Minibinder recognition of a tetratricopeptide repeat-containing protein

The target, a tetratricopeptide repeat-containing protein or possibly one domain of it: MTAVSRVLNDIVSLRMSHCRAEQAAGAAQYHLAVQHYRACLEAAECRQDCQAVQFFALKLSGCYEQMGLPEKAAHFRALANVEDLPGLLG

The starting minibinder, of 91 residues: SREKEELIKEFNRAFEKLAEAIKNGAPESEIREKLRTLAELFYKLAEFTKRPKKFKKKADKLLSKAKKNSSDPEKMISAIVPYYYALMLSL

The site was mostly helical. One target helix presented the aliphatic Val7, Leu8, Ile11 and Leu14, followed by Arg15 and His18. A second supplied Gln51, Ala52, Gln54, Phe55 and Phe56, with the target's Arg47 and loop residue Asp49 just before it. The starting binder met this surface with helices 1 and 4.

All structures here were predicted, and every verdict on binding was computed from them rather than measured. Each candidate was made from, and compared with, the best design so far, called the reference. Mutations and residues belong to the binder unless assigned to the target.

1. The first candidate combined p.Lys54Met in helix 3 with p.Val81Tyr in helix 4. Lys54 had no stable target contact, while Val81 rested against target Ile11. Predicted affinity decreased, and no reliable binding mode emerged. A tyrosine ring may have been too large for the valine's space, although the two mutations were not separated.

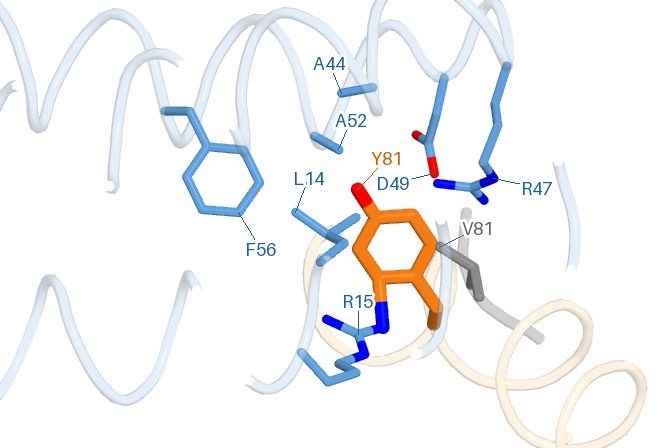
The p.Val81Tyr site with target Leu14, Arg15, Arg47 and Phe56, showing the old side chain in gray, the new one in orange and target residues in blue. In every panel, a dashed line is a polar contact in that particular model; a bond that most other predictions lack is treated as absent in the text.

2. Mutation p.Phe55His changed a helix 3 residue without a regular target partner, and p.Tyr85Pro changed helix 4. Tyr85 lay among target Leu14, His18, Gln51, Ala52, Phe55 and Phe56, hydrogen-bonding to that histidine. This was a far poorer predicted binder, with no dependable placement. Proline probably both vacated the ring's pocket and disturbed the helix, since it lacks a backbone amide hydrogen.

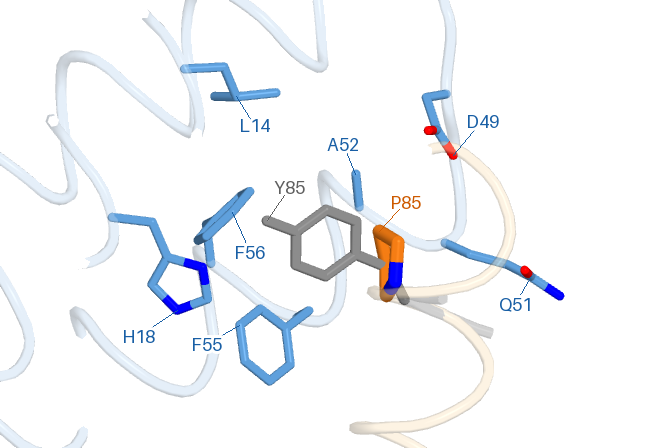
Mutation p.Tyr85Pro among target Leu14, His18, Phe55 and Phe56.

3. Next, p.Lys58Met, at a helix 3 position with no sustained target contact, accompanied p.Tyr85His, which replaced the ring lying between target Leu14 and Phe55. Computed binding went down sharply, leaving the complex uncertain. Histidine is aromatic but shorter and more polar than tyrosine, and plausibly suited these largely nonpolar surroundings less well.

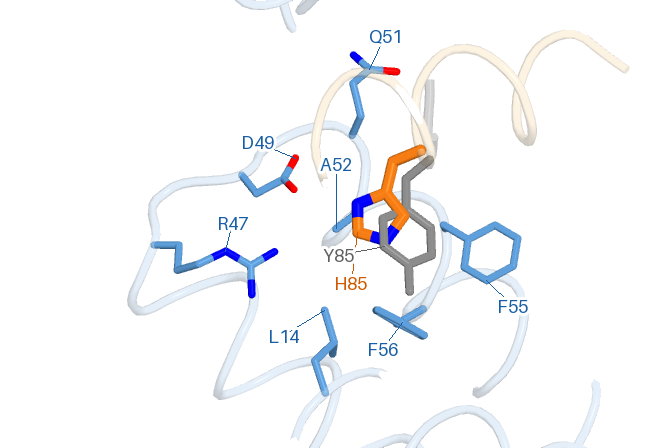
Mutation p.Tyr85His, overlaid on the reference pose, with target Leu14, Ala52, Phe55 and Phe56.

4. The same tyrosine was exchanged in p.Tyr85Arg, together with p.Ala86Gly at a neighbor that only grazed target Gln51. Predicted affinity decreased, and new contacts could not be assigned. A flexible, charged arginine was presumably an imperfect substitute for the ring, and glycine may have loosened helix 4.

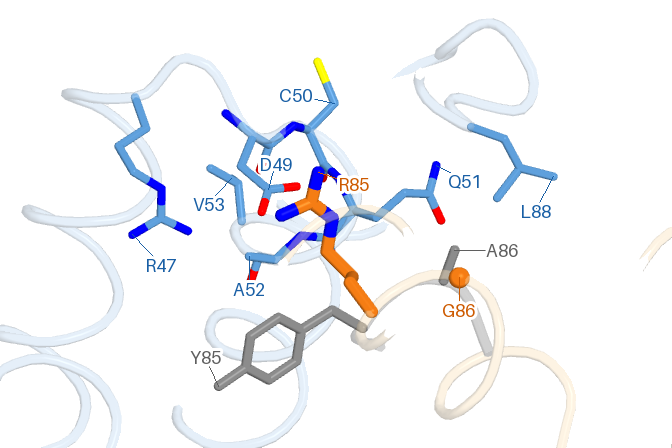
Mutations p.Tyr85Arg and p.Ala86Gly, overlaid on the reference pose, with target Asp49, Gln51 and Ala52.

5. Mutations p.Ile22Glu and p.Leu89Phe altered separate parts of the interface. Ile22 in helix 1 touched target Leu8, and Leu89 in helix 4 touched target Gln51, Gln54 and Phe55. The result was a much poorer predicted binder without a well-defined orientation. Either a carboxylate beside a nonpolar patch or a rigid ring in leucine's place could have been responsible.

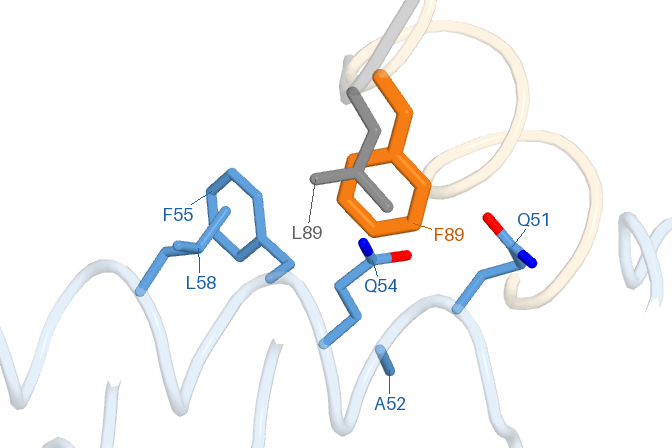
Mutation p.Leu89Phe, overlaid on the reference pose, with target Gln51, Gln54, Phe55 and Leu58.

6. Both p.Phe55Leu and p.Lys58Ile fell in helix 3, at residues that did not consistently meet the target. Computed binding went down, and no trustworthy arrangement was found. Direct contacts did not explain the loss. The starting design remained the reference.

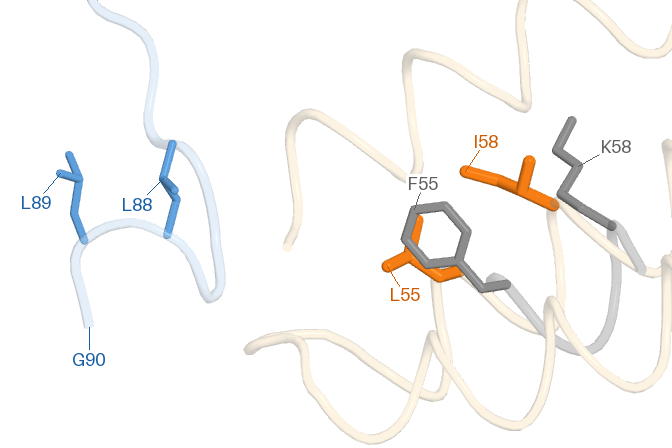
Mutations p.Phe55Leu and p.Lys58Ile with the target's Leu88, Leu89 and Gly90.

7. This candidate paired p.Lys56Val in helix 3 with p.Pro82Arg in helix 4. Lys56 had no persistent target partner, whereas Pro82 leaned on target Asp49. Predicted affinity increased greatly, and both mutations entered the reference. Val56 stayed unengaged, but Arg82 hydrogen-bonded to the backbone of target Arg47, despite the nearby like charge. Target Arg15 lost its salt bridge to Glu16 and gained hydrogen bonds from Asn12 and Tyr85. The new bonds and a more regular helix without proline may both have helped, though a contribution from Val56 could not be excluded.

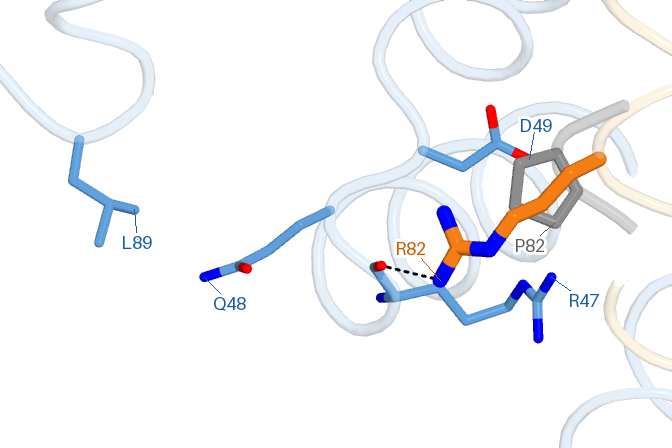
Mutation p.Pro82Arg beside target Arg47, Gln48 and Asp49.

8. In helix 4, p.Ile77Leu changed a residue lying against target Leu8 and Ile11, and p.Arg82Ala replaced the side chain bonded to the backbone of target Arg47. Computed binding went down steeply. Leu77 kept the same partners, but Ala82 merely brushed target Asp49 and Gln51, and Ser78 lost a hydrogen bond to target Arg47. The loss of polar links therefore seemed the likelier cause.

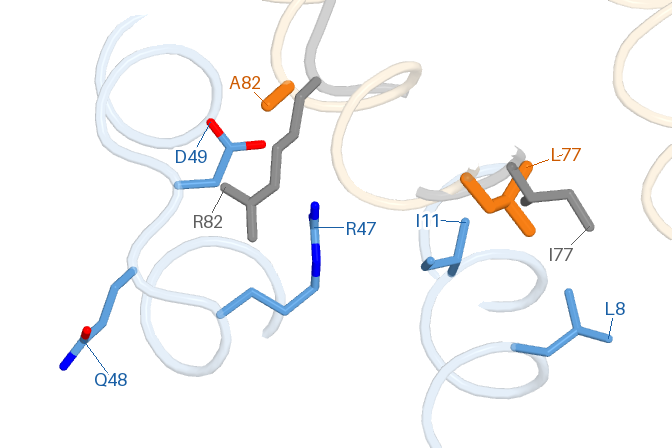
Mutations p.Ile77Leu and p.Arg82Ala with target Leu8, Ile11, Arg47 and Asp49.

9. Mutations p.Ser78Ala and p.Arg82Met replaced helix 4 residues that each hydrogen-bonded to target Arg47. They gave a poorer predicted binder. Ala78 scarcely reached target Ile11 and Arg47, while Met82 settled against target Asp49. Glu74 also lost contact with target Val7, and Ile77 with target Ile11. Side-chain length apparently could not replace hydrogen bonds, which may have held the whole helix in register.

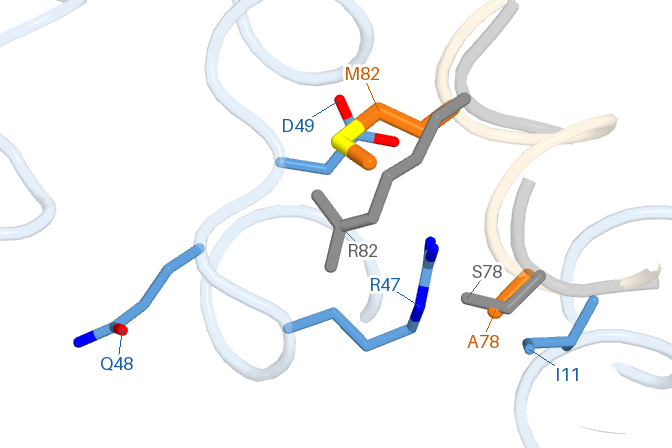
Mutations p.Ser78Ala and p.Arg82Met with target Ile11, Arg47 and Asp49.

10. Helix 1 received p.Arg2Pro and p.Phe15Trp. Arg2 made no lasting target contact, and Phe15 lay against target Arg15. Predicted affinity decreased. Trp15 kept that contact and also reached target Ile11, so the contacts offered no clear explanation. Either the proline near the helix start or the bulkier ring might have carried a cost.

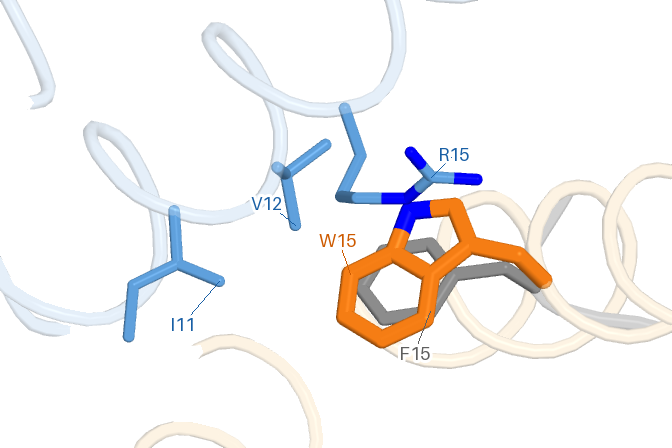
Mutation p.Phe15Trp with target Ile11, Val12 and Arg15.

11. Here p.Ile77Ser was combined with p.Tyr85His. Ile77 covered target Leu8 and Ile11, and Tyr85, still in its pocket, now hydrogen-bonded to target Arg15 and His18. The candidate was a far poorer predicted binder and could not be placed with confidence. Both replacements were smaller and more polar, probably weakening nonpolar packing along helix 4.

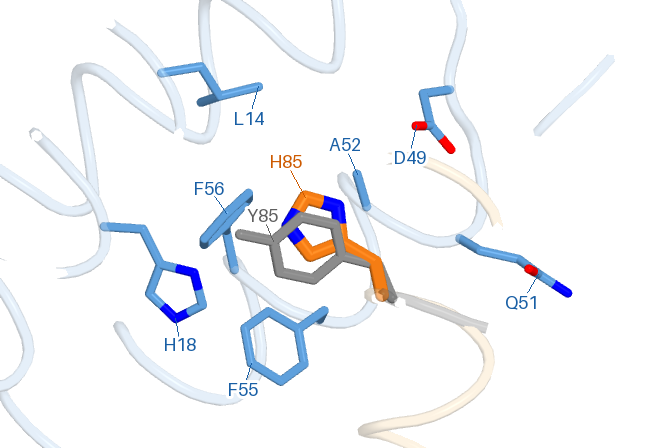
Mutation p.Tyr85His among target Leu14, His18, Phe55 and Phe56.

12. Mutation p.Tyr85Phe removed the hydroxyl from the residue bonded to target Arg15 and His18, while p.Leu89Trp enlarged the one touching target Gln51, Gln54 and Phe55. A large decrease in predicted affinity followed, with no reliable geometry. Lost hydrogen bonds were one plausible cause. Crowding at position 89 was another, consistent with candidate 5, so the hydroxyl's own worth remained unresolved.

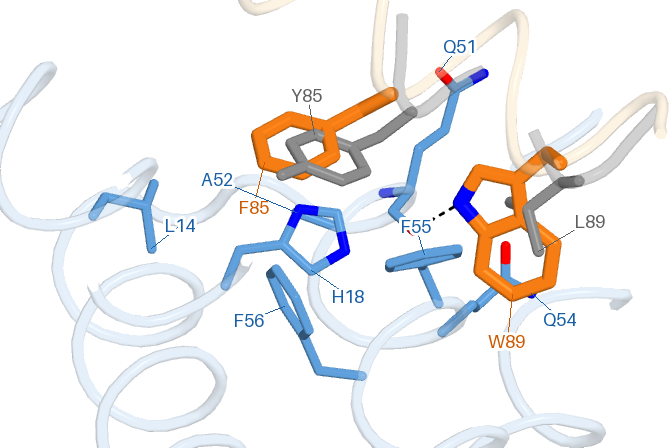
Mutations p.Tyr85Phe and p.Leu89Trp with target His18, Gln51, Gln54 and Phe55.

13. Mutations p.Phe15Arg and p.Glu74Lys introduced positive side chains. Phe15 had met target Arg15, and Glu74, early in helix 4, had met target Val4, Val7 and Leu8. Computed binding went down markedly, and the binding mode became uncertain. The new arginine may have been repelled by target Arg15, while charge reversal near the start of helix 4 could have destabilized that helix.

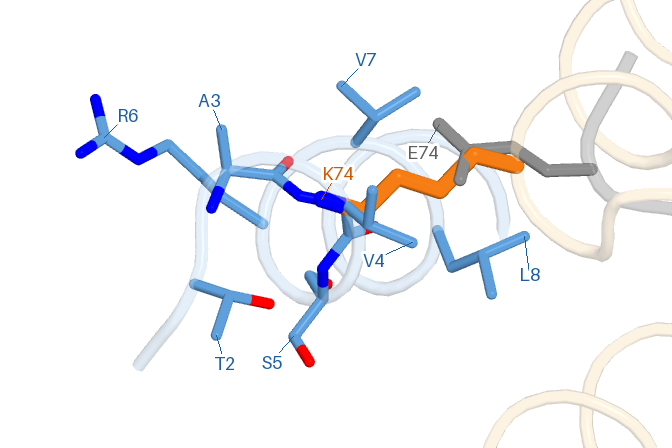
Mutation p.Glu74Lys, overlaid on the reference pose, with target Val4, Ser5, Val7 and Leu8.

14. Adjacent residues changed in p.Tyr85Ser and p.Ala86Leu. The tyrosine had bridged the target's helices at His18 and Phe55, and the alanine sat against target Gln51. Predicted affinity decreased greatly, and no dependable complex was obtained. Serine was presumably too short to fill the pocket, and added bulk next door did not appear to compensate.

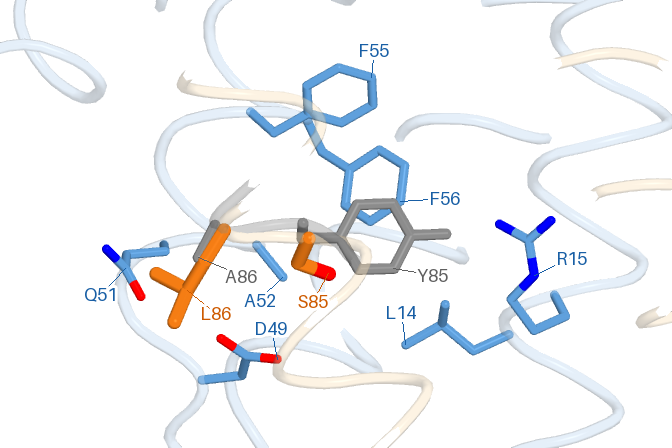
Mutations p.Tyr85Ser and p.Ala86Leu with target Leu14, Arg15, Gln51 and Phe55.

15. Mutation p.Asn24Ser changed a helix 1 residue with no regular target contact, and p.Met88Leu changed a helix 4 residue resting on target Phe55. This was a better predicted binder, and it became the reference with both mutations. Ser24 remained unengaged and Leu88 kept the phenylalanine contact. Elsewhere, Phe15 gained packing against target Val12, and Tyr84 against target Arg15. The less flexible leucine may have seated the binder more snugly, although its effect was not isolated.

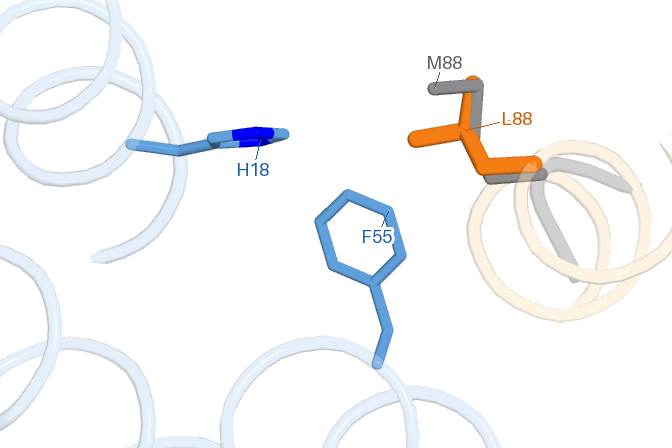
Mutation p.Met88Leu beside target His18 and Phe55.

16. The next pair was p.Phe15Glu and p.Ala86Gly. Phe15 spanned target Val12 and Arg15, and Ala86 touched target Gln51. Computed binding went down a long way. Glu15 formed a salt bridge with target Arg15 but no longer reached target Val12, Gly86 hardly met target Gln51, and the binder shifted. An ion pair, which carries a cost in lost hydration, apparently could not offset the reduced packing or glycine's flexibility.

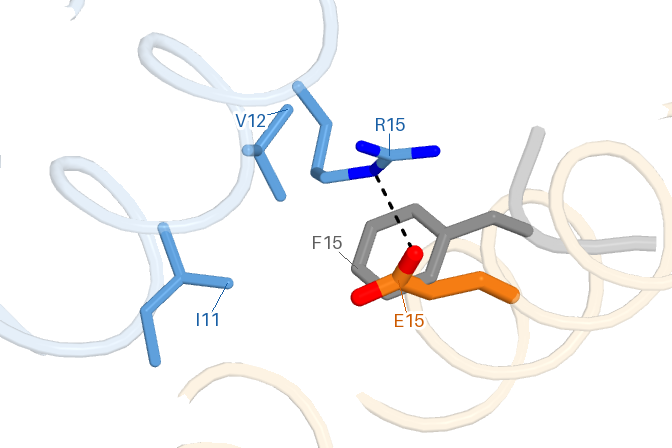
Mutation p.Phe15Glu with target Ile11, Val12 and Arg15.

17. Mutation p.Phe15Trp enlarged the ring over target Val12 and Arg15, alongside p.Pro73Ile at a helix 4 position without a stable target partner. Predicted affinity was essentially unchanged, and the reference was retained. Trp15 added contact with target Ile11, while Ile73 stayed unengaged. As in candidate 10, wider contact brought no evident gain, suggesting that phenylalanine was already large enough.

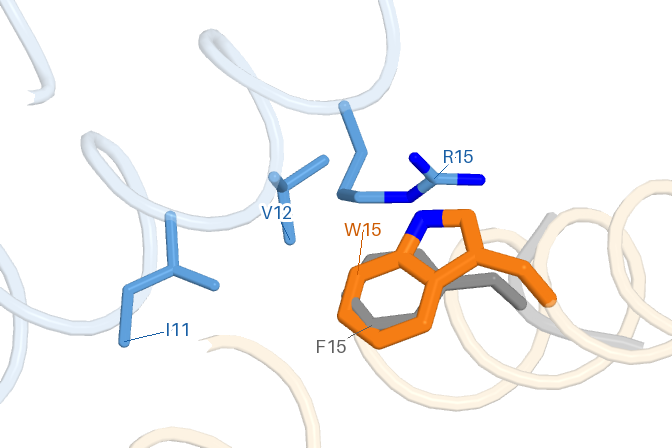
Mutation p.Phe15Trp beside target Ile11, Val12 and Arg15.

The best design was candidate 15, a far better predicted binder than the start, with a confidently modelled interface. It carried p.Asn24Ser, p.Lys56Val, p.Pro82Arg and p.Met88Leu.

Its sequence was: SREKEELIKEFNRAFEKLAEAIKSGAPESEIREKLRTLAELFYKLAEFTKRPKKFVKKADKLLSKAKKNSSDPEKMISAIVRYYYALLLSL

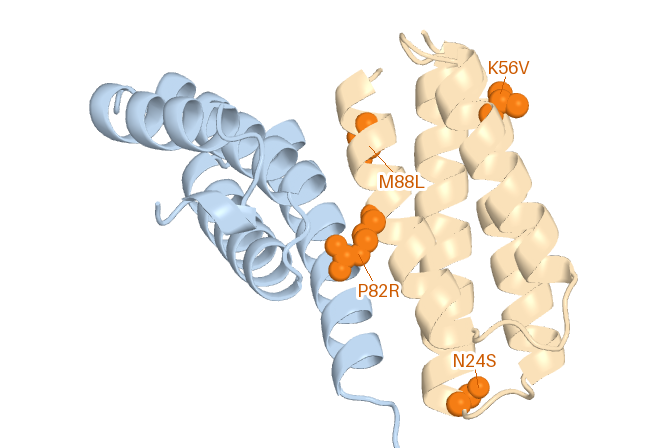
The final complex, with the target in pale blue, the binder in pale orange and side chains differing from the start as orange spheres.

Because mutations came in pairs, preferences at single positions remained inferences. The predictions favored an interface carried by helix 4 and centered on Tyr85, whose ring lay among target Leu14, Ala52, Phe55 and Phe56 and which hydrogen-bonded to target Arg15 and His18. Every candidate replacing it was a poorer predicted binder. Around it, they favored moderate aliphatic side chains: Ile77 and Val81 against target Ile11, and Leu88 and Leu89 against target Phe55. Beside target Arg47, they favored hydrogen bonding through Ser78 and Arg82. On helix 1, they favored an aromatic residue at position 15 over target Val12 and Arg15 and, more tentatively, a nonpolar one at 22.

The predictions disfavored candidates with charge at binder positions 15 or 22, lysine at 74, aromatic bulk at 81 or 89, or glycine at 86. Proline, alanine and methionine at 82 all accompanied lower predicted affinity than arginine. Overall, they favored closely fitted nonpolar packing bordered by hydrogen bonds over larger side chains or an added salt bridge.